# Designing a minibinder against Ralstonia H-NS

A tryptophan on a helix is the landmark of this site on the histone-like nucleoid-structuring protein H-NS from Ralstonia solanacearum. The binder is a three-helix protein of 68 residues. Every structure and binding outcome here is computed rather than measured.

Target sequence: MKEGQQPDPDREAAIDWIHDQMETYGLTVEDLRALGCFDAPPKPAAPVYMNANGQVWDGTGPMPDWLQRAVNAGQSIEHFRVN

Starting binder: SSEEDKKILKSIMKNAKNEVKELRKEGKPTREEVAKILAEGLIQYRKNSSKEYSDDFINELEERIKKQ

Backbone model:
């Protein structure tokens, strides 16, 4: 067992409980799949930050100078978030 | 973190159990009502947990159900 992953009785109990409900109510894996729980979750949209000059940053890599200056002046980066 | 992912699972399971319990008080839960509760709980778990933790949980659950 890896150091970062220990036995988790709550996880086992959750799987057991879900399985018990499915047996009790006659549910199949296909019933749950049709509702989307086994689909890959949608990727969160990358953040987009934009200033009044139209300069943009996608939140990756080092913070651009225009945004760093605004933050140094006390503005929240969320002020620039457009999505 | 591992602790935050465990908290998220506990919270989602508590909510799902409570919703099924409330349905049972109202009468006979339908298959569809229970399926919705379970699926929504799993969707919220995947949305809020780290991908590593939620993917592992979902894969193990799906395999156990298929083997019955």
């Amino acid at each position: 067992m890896k150091e970062g992953q220990q036995p988790d009785p709550d996880r086992e109990a959750a799987i057991d409980w879900i399985h018990d409900q499915m047996e009790t109510y006659g549910l199949t894996v296909e019933d749950l799949r049709a509702l989307g729980c086994f689909d890959a979750p949608p990727k969160p949209a990358a953040p987009v930050y934009m200033n009044a000059n139209g300069q943009v940053w996608d939140g990756t890599g080092p913070m651009p100078d225009w945004l760093q200056r605004a933050v140094n002046a006390g503005q929240s980066i969320e002020h620039f978030r457009v999505n | 973190s591992s602790e935050e992912d465990k908290k998220i699972l506990k919270s989602i399971m508590k909510n799902a159990k409570n919703e099924v319990k409330e349905l049972r008080k109202e009468g006979k839960p339908t298959r569809e009502e229970v399926a919705k509760i379970l699926a929504e709980g799993l969707i919220q778990y995947r949305k809020n947990s780290s991908k590593e933790y939620s993917d592992d949980f979902i894969n193990e659950l799906e395999e156990r159900i298929k083997k019955q």

Each mutant carries edits to the binder and is compared with the parent sequence, the best design so far.

## Mutant 1

Binder Arg46 hydrogen-bonds to the target backbone at Cys37 and Asp39, while Phe57 rests against target Arg11, Ala14, Ile15 and Ile18. What happens if Arg46Leu and Phe57Leu are introduced?

Predicted binding decreases, and both edits are dropped. Leu46 cannot make those hydrogen bonds, and Leu57 reaches only Arg11 and Ile15. Either loss could be responsible.

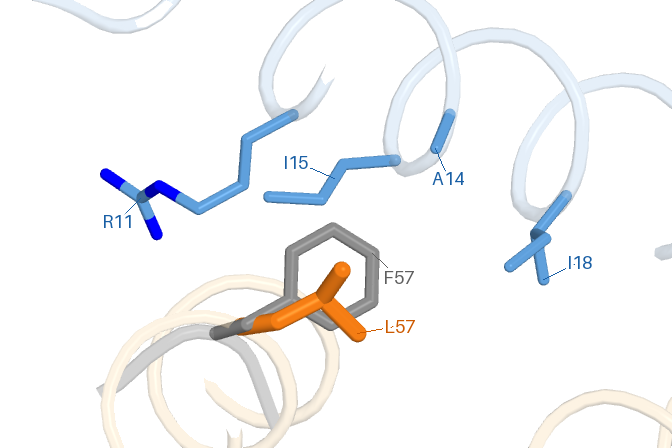
Phe57Leu, with the old side chain gray, the new one orange, and target Arg11, Ala14, Ile15 and Ile18 blue. Each close-up shows one of several predicted models, with close polar atoms joined by dashes; the description keeps to bonds found in a majority of the models.

## Mutant 2

Binder Lys66, in helix 3, sits near the target's similarly charged Arg33. Is Lys66Arg predicted to bind more strongly?

No, it appears comparable, so the parent sequence stays. Arginine adds a salt bridge to target Glu30, but the likely repulsion from Arg33 remains.

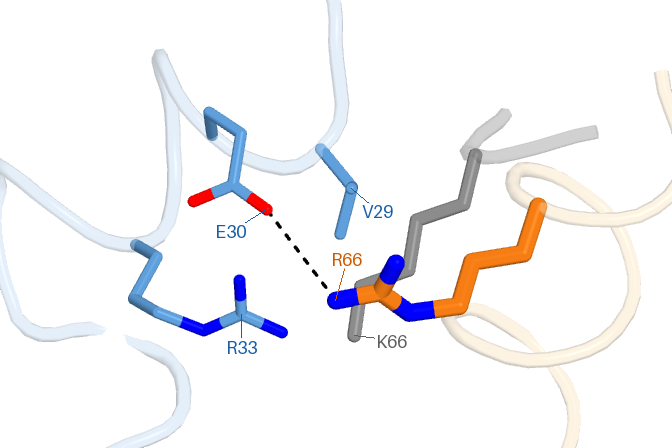
Lys66Arg beside target Val29, Glu30 and Arg33.

## Mutant 3

Binder Leu38, in helix 2, contacts target Trp17, Ile18 and Gln21, whereas Lys51 has no lasting partner. Should Leu38Ile with Lys51Pro boost binding?

Yes, a boost is predicted, and this becomes the parent sequence. Ile38 keeps those contacts and adds target Leu32. Its branching may suit this greasy patch, or Pro51, still off the interface, may steady the start of helix 3. Their effects cannot be separated.

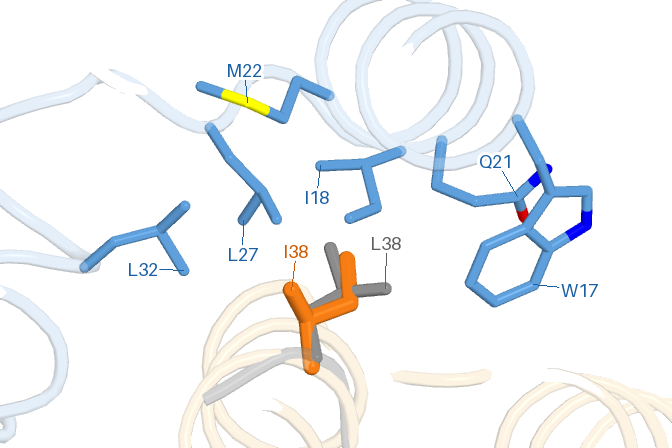
Leu38Ile among target Trp17, Ile18, Gln21 and Leu32.

## Mutant 4

Binder Ile38 now occupies that patch, and Arg46 bonds to the target backbone from Cys37 to Asp39. Would Ile38Gln with Arg46Glu help or hurt?

They hurt badly in the prediction and are discarded. No reliable binding arrangement emerges, so new contacts are unknown. Plausibly, glutamine is too polar for the patch, and glutamate cannot donate arginine's hydrogen bonds.

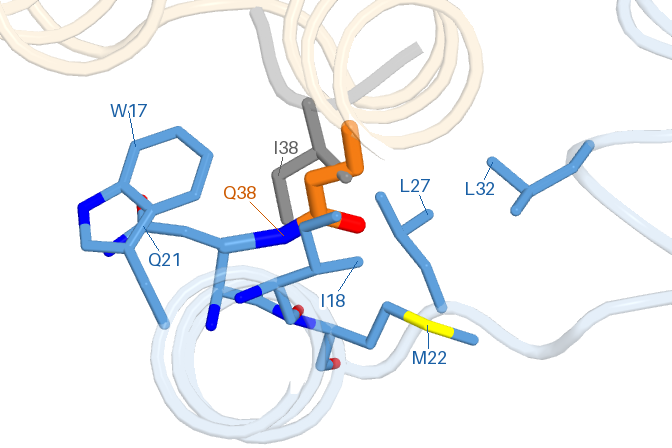
Ile38Gln with target Trp17, Ile18, Gln21 and Leu32.

## Mutant 5

Binder Ala16, in helix 1, touches target Trp17, while Asn48 makes no consistent contact. What do Ala16Val and Asn48Gln do to binding?

They leave modelled binding about unchanged and are not kept. Valine meets the same tryptophan and Gln48 finds no partner, so the added bulk apparently offers little.

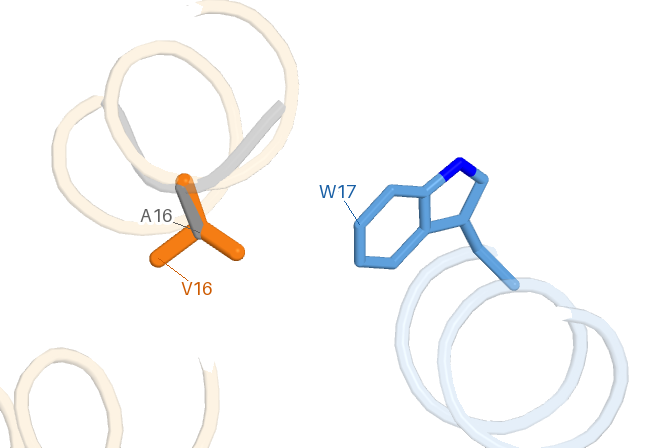
Ala16Val against target Trp17.

## Mutant 6

Binder Leu42 and Ile43 lie against target Cys37, with Ile43 also touching the neighbouring Gly36. What would you expect from Leu42Ala with Ile43Pro?

Expect roughly unchanged binding, with the parent sequence retained. Ala42 still reaches Cys37, which may suffice, although Pro43 loses contact. Proline usually strains a helix, and the contacts do not explain its tolerance here.

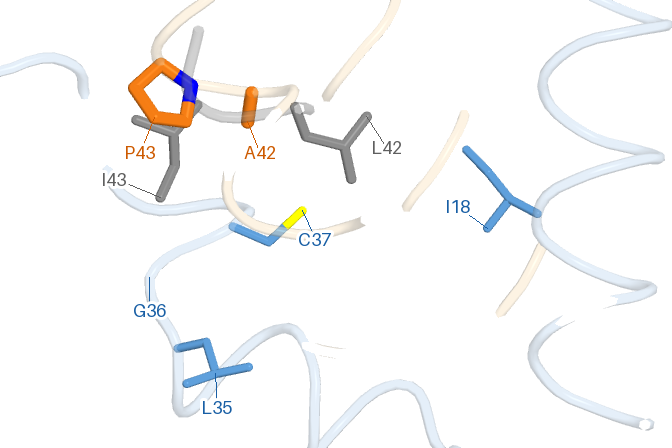
Leu42Ala and Ile43Pro near target Leu35, Gly36 and Cys37.

## Mutant 7

Binder Ala35, in helix 2, sits against target Leu27. What happens to binding with Ala35Gln?

Predicted binding falls, so alanine stays. Glutamine additionally touches target Asp31 and Leu35 and bonds to Asp31's backbone, but nearby binder residues lose contacts with target Gly26, Trp17 and Cys37. The longer side chain may push its helix out of position.

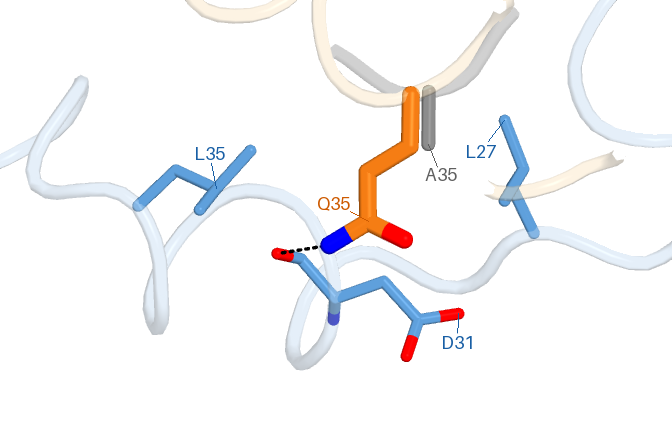
Ala35Gln near target Leu27, Asp31 and Leu35, with the old binder overlaid on the new pose.

## Mutant 8

Binder Arg24 grazes target Gln21 and Tyr25, while Ile65 contacts target Met22, Val29 and Phe38. Is Arg24Lys with Ile65Val predicted to bind more strongly?

No, it looks similar, and neither edit is kept. Lys24 brushes Tyr25, and Val65 loses Phe38 but holds Met22 and Val29, perhaps preserving enough hydrophobic contact.

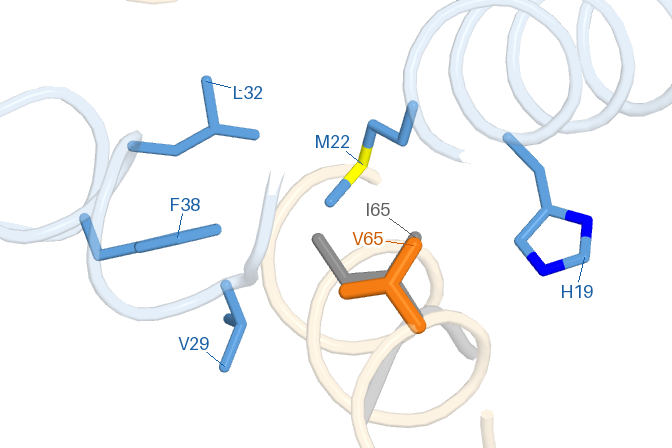
Ile65Val among target Met22, Val29 and Phe38.

## Mutant 9

Binder Ala39 nestles against target Leu35 and Cys37. Binder Glu62 pairs with target Arg33 and touches Phe38. Should Ala39Ile with Glu62Leu boost binding?

No, expect a steep decline, and both are dropped. Ile39 trades Cys37 for target Leu32, while Leu62 gains target Val29 but forfeits the salt bridge. Crowding at binder position 39, the missing charge, or both could explain it.

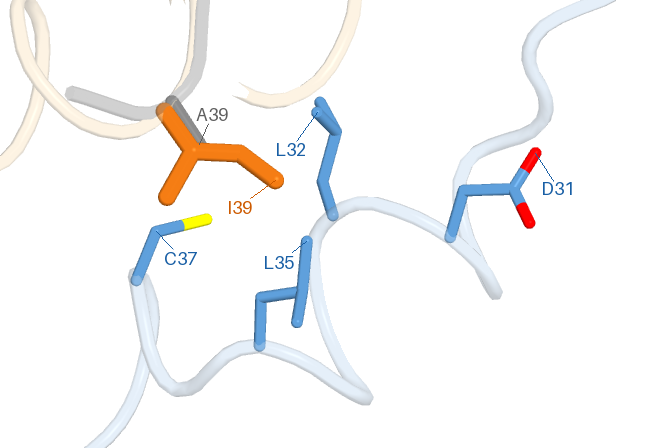
Ala39Ile beside target Leu32, Leu35 and Cys37.

## Mutant 10

Binder Ile65, near the end of helix 3, meets target Met22, Val29 and Phe38. Would Ile65Val alone help or hurt?

Neither, by prediction, so isoleucine stays. Valine again gives up Phe38, this time also touching target His19. A slightly smaller hydrophobic residue seems adequate.

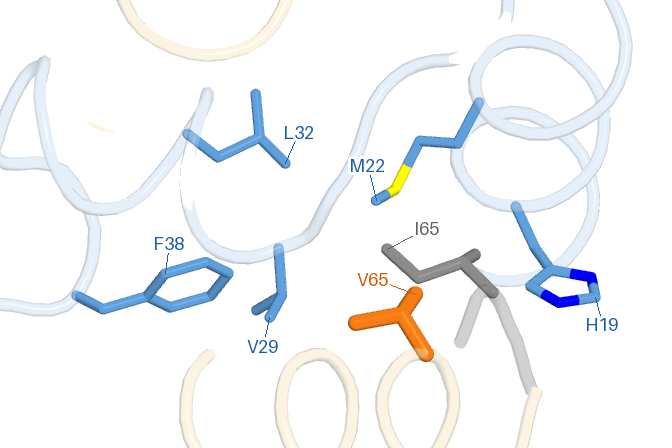
Ile65Val with target His19, Met22, Val29 and Phe38.

## Mutant 11

Binder Arg64 forms salt bridges with target Glu12 and Asp16 and leans on Ile15. What does Arg64Gln do?

It leaves computed binding much the same and is not adopted. Glutamine keeps only the Ile15 contact. The bridges may be worth little because water competes for their charges.

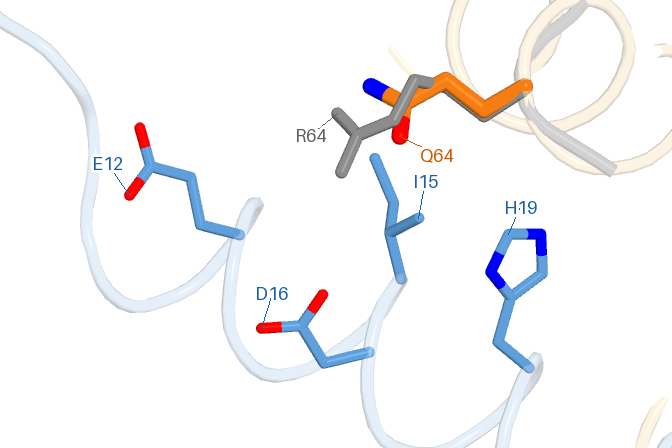
Arg64Gln facing target Glu12, Ile15 and Asp16.

## Mutant 12

Binder Lys17 lies along target Trp17. What would you expect from Lys17Leu?

Expect about the same binding, leaving the parent sequence in place. Leucine touches the same ring, probably doing what lysine's hydrocarbon stem already does.

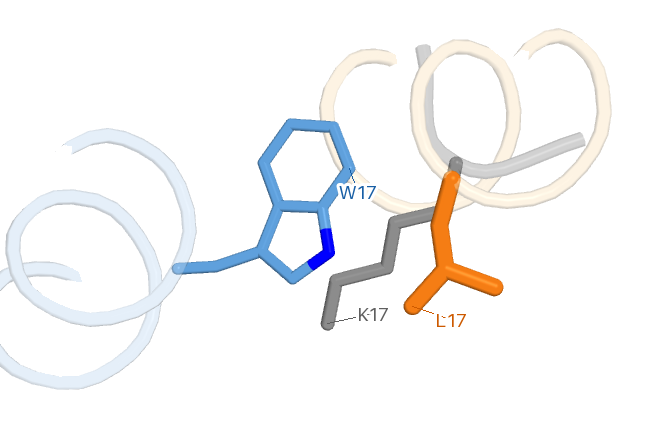
Lys17Leu against target Trp17.

## Mutant 13

Binder Asp55, in helix 3, only skims target Pro41. What happens if Asp55Glu is introduced?

Predicted binding increases, and the edit joins the parent sequence. Glutamate settles against Pro41, and binder Leu61 gains contact with target Phe38. With the charge unchanged, the extra methylene's reach toward this target loop is the likely cause.

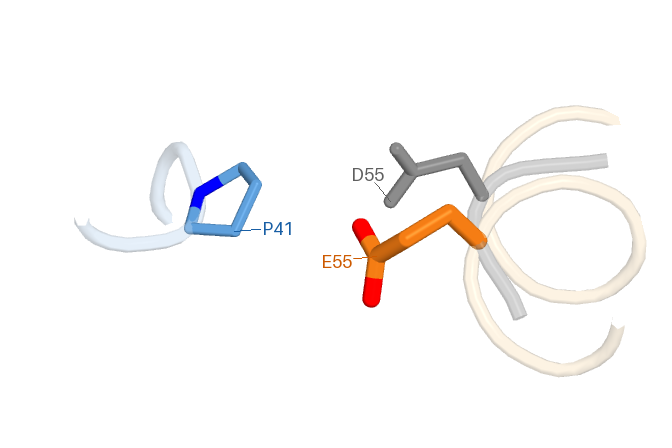
Asp55Glu beside target Pro41.

## Mutant 14

Binder Leu9 covers target Arg11 and Ala14, and Ile65 meets target Met22, Val29 and Phe38. Is Leu9Val with Ile65Arg predicted to bind more strongly?

No, it appears far weaker and is discarded. Val9 scarcely reaches the target, while Arg65 loses Phe38. Valine at 65 loses that contact harmlessly, so likelier causes are a charge among hydrophobic residues, the shortened residue 9, or both.

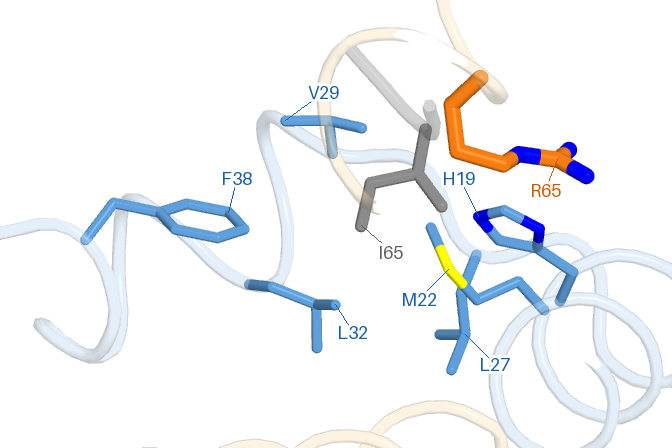
Ile65Arg among target Met22, Val29 and Phe38.

## Mutant 15

Binder Lys66 touches target Val29 close to the positive Arg33. Should Lys66Glu boost binding?

No, expect little change, and lysine stays. Glutamate makes a salt bridge with Arg33 but no longer touches Val29, so gain and loss may cancel.

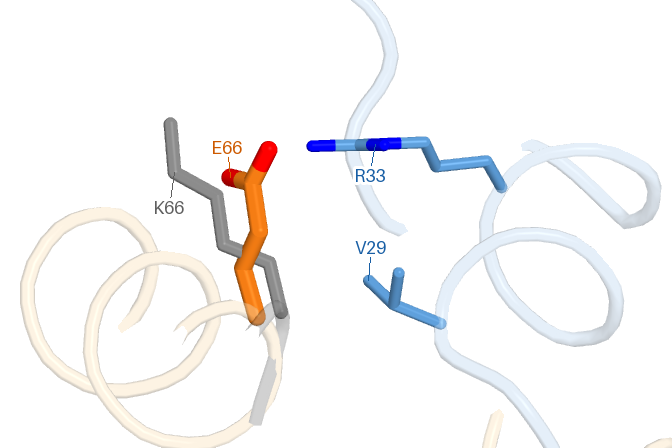
Lys66Glu near target Val29 and Arg33.

## Mutant 16

Binder Leu42, in helix 2, rests on target Cys37. Would Leu42Gly help or hurt?

It is predicted to hurt greatly and is dropped. Glycine hardly meets Cys37, and binder Ile43 loses it too. Since alanine is tolerated in mutant 6, this position probably needs at least a small side chain to hold the contact. Glycine may also loosen the helix.

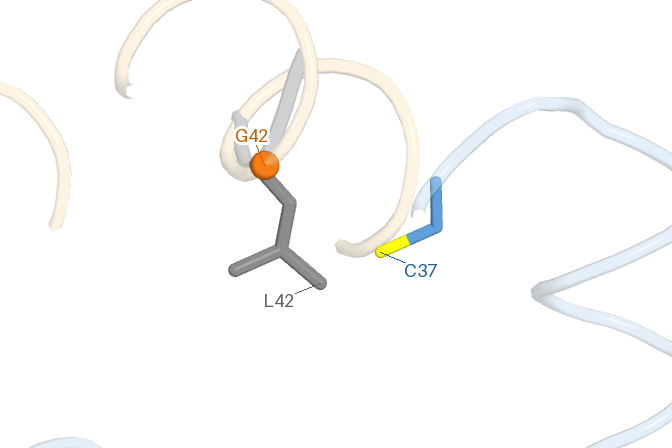
Leu42Gly at target Cys37, with the old binder overlaid on the new pose.

## Mutant 17

Binder Arg64 spans target Glu12, Ile15 and Asp16. What does Arg64Asn do to binding?

It leaves predicted binding essentially unchanged, and arginine stays. Like glutamine, asparagine keeps Ile15 and loses both salt bridges, again suggesting that they are dispensable.

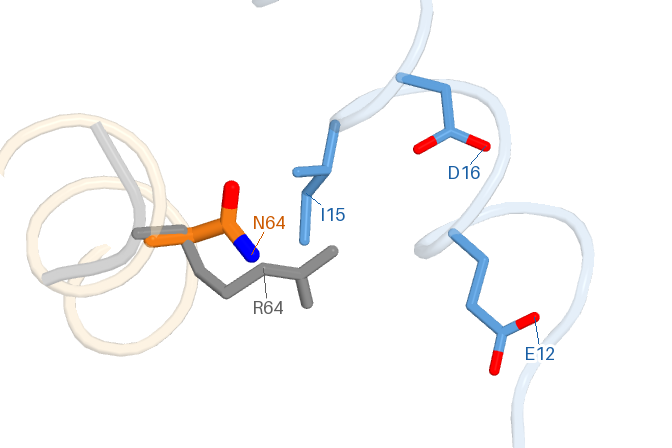
Arg64Asn facing target Glu12, Ile15 and Asp16.

## Mutant 18

Binder Phe57 contacts target Arg11, Ala14 and Ile15, while Glu62 engages target Arg33 and Phe38. What would you expect from Phe57Leu with Glu62Asp?

Expect much weaker binding, so neither is kept. Asp62 retains both partners, whereas Leu57 loses Ala14. Together with mutant 1, this casts suspicion on removing the aromatic ring, though that edit is never tested alone.

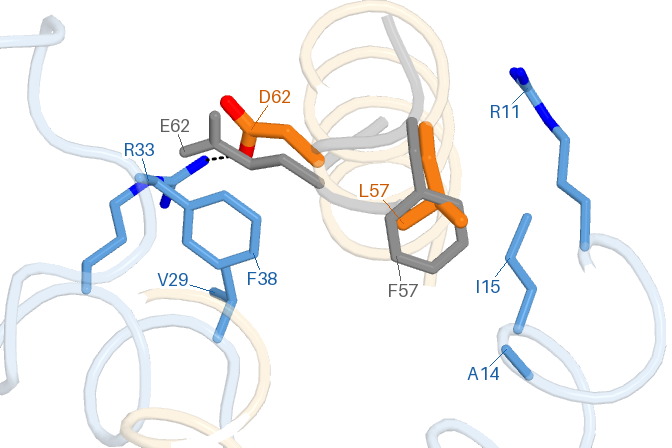
Phe57Leu and Glu62Asp with target Arg11, Ala14, Ile15, Arg33 and Phe38.

## What this target wants

The best design is mutant 13, which carries Leu38Ile, Lys51Pro and Asp55Glu. Its interface is confidently modelled, and it is predicted to bind far better than the starting binder.

Final binder: SSEEDKKILKSIMKNAKNEVKELRKEGKPTREEVAKIIAEGLIQYRKNSSPEYSEDFINELEERIKKQ

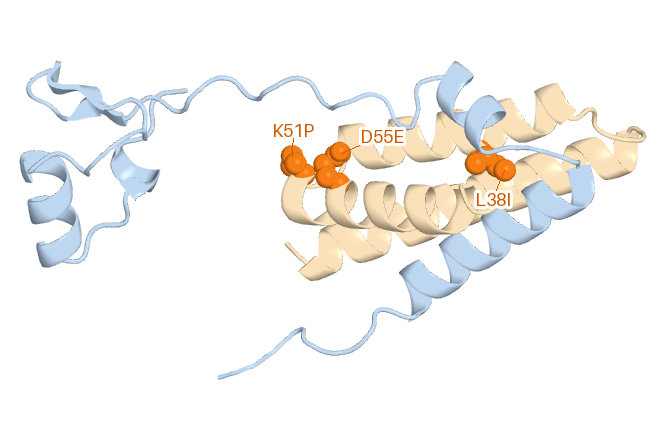
The final complex, with the target pale blue, the binder pale orange and the changed side chains as orange spheres.

The predictions favor a closely fitted hydrophobic interface. Binder Met13, Ala16, Lys17 and Val20 surround target Trp17, and binder Ile38 meets target Ile18 and Leu32. Binder Leu9 and Phe57 cover target Arg11 and Ala14 and look worth preserving, although the evidence comes from paired edits.

Along the target loop from Cys37 to Pro41, the predictions favor a binder with glutamate at 55, a side chain at 42 and probably arginine at 46 for backbone hydrogen bonds. Elsewhere they favor alanine at 35 and accept isoleucine or valine at 65. Adding or removing salt bridges at binder positions 64 and 66 makes little predicted difference.

The clearest binder edits to avoid are glutamine at 35 and glycine at 42. Paired edits also caution against a polar residue at 38, extra bulk at 39, replacing Glu62 and placing arginine at 65.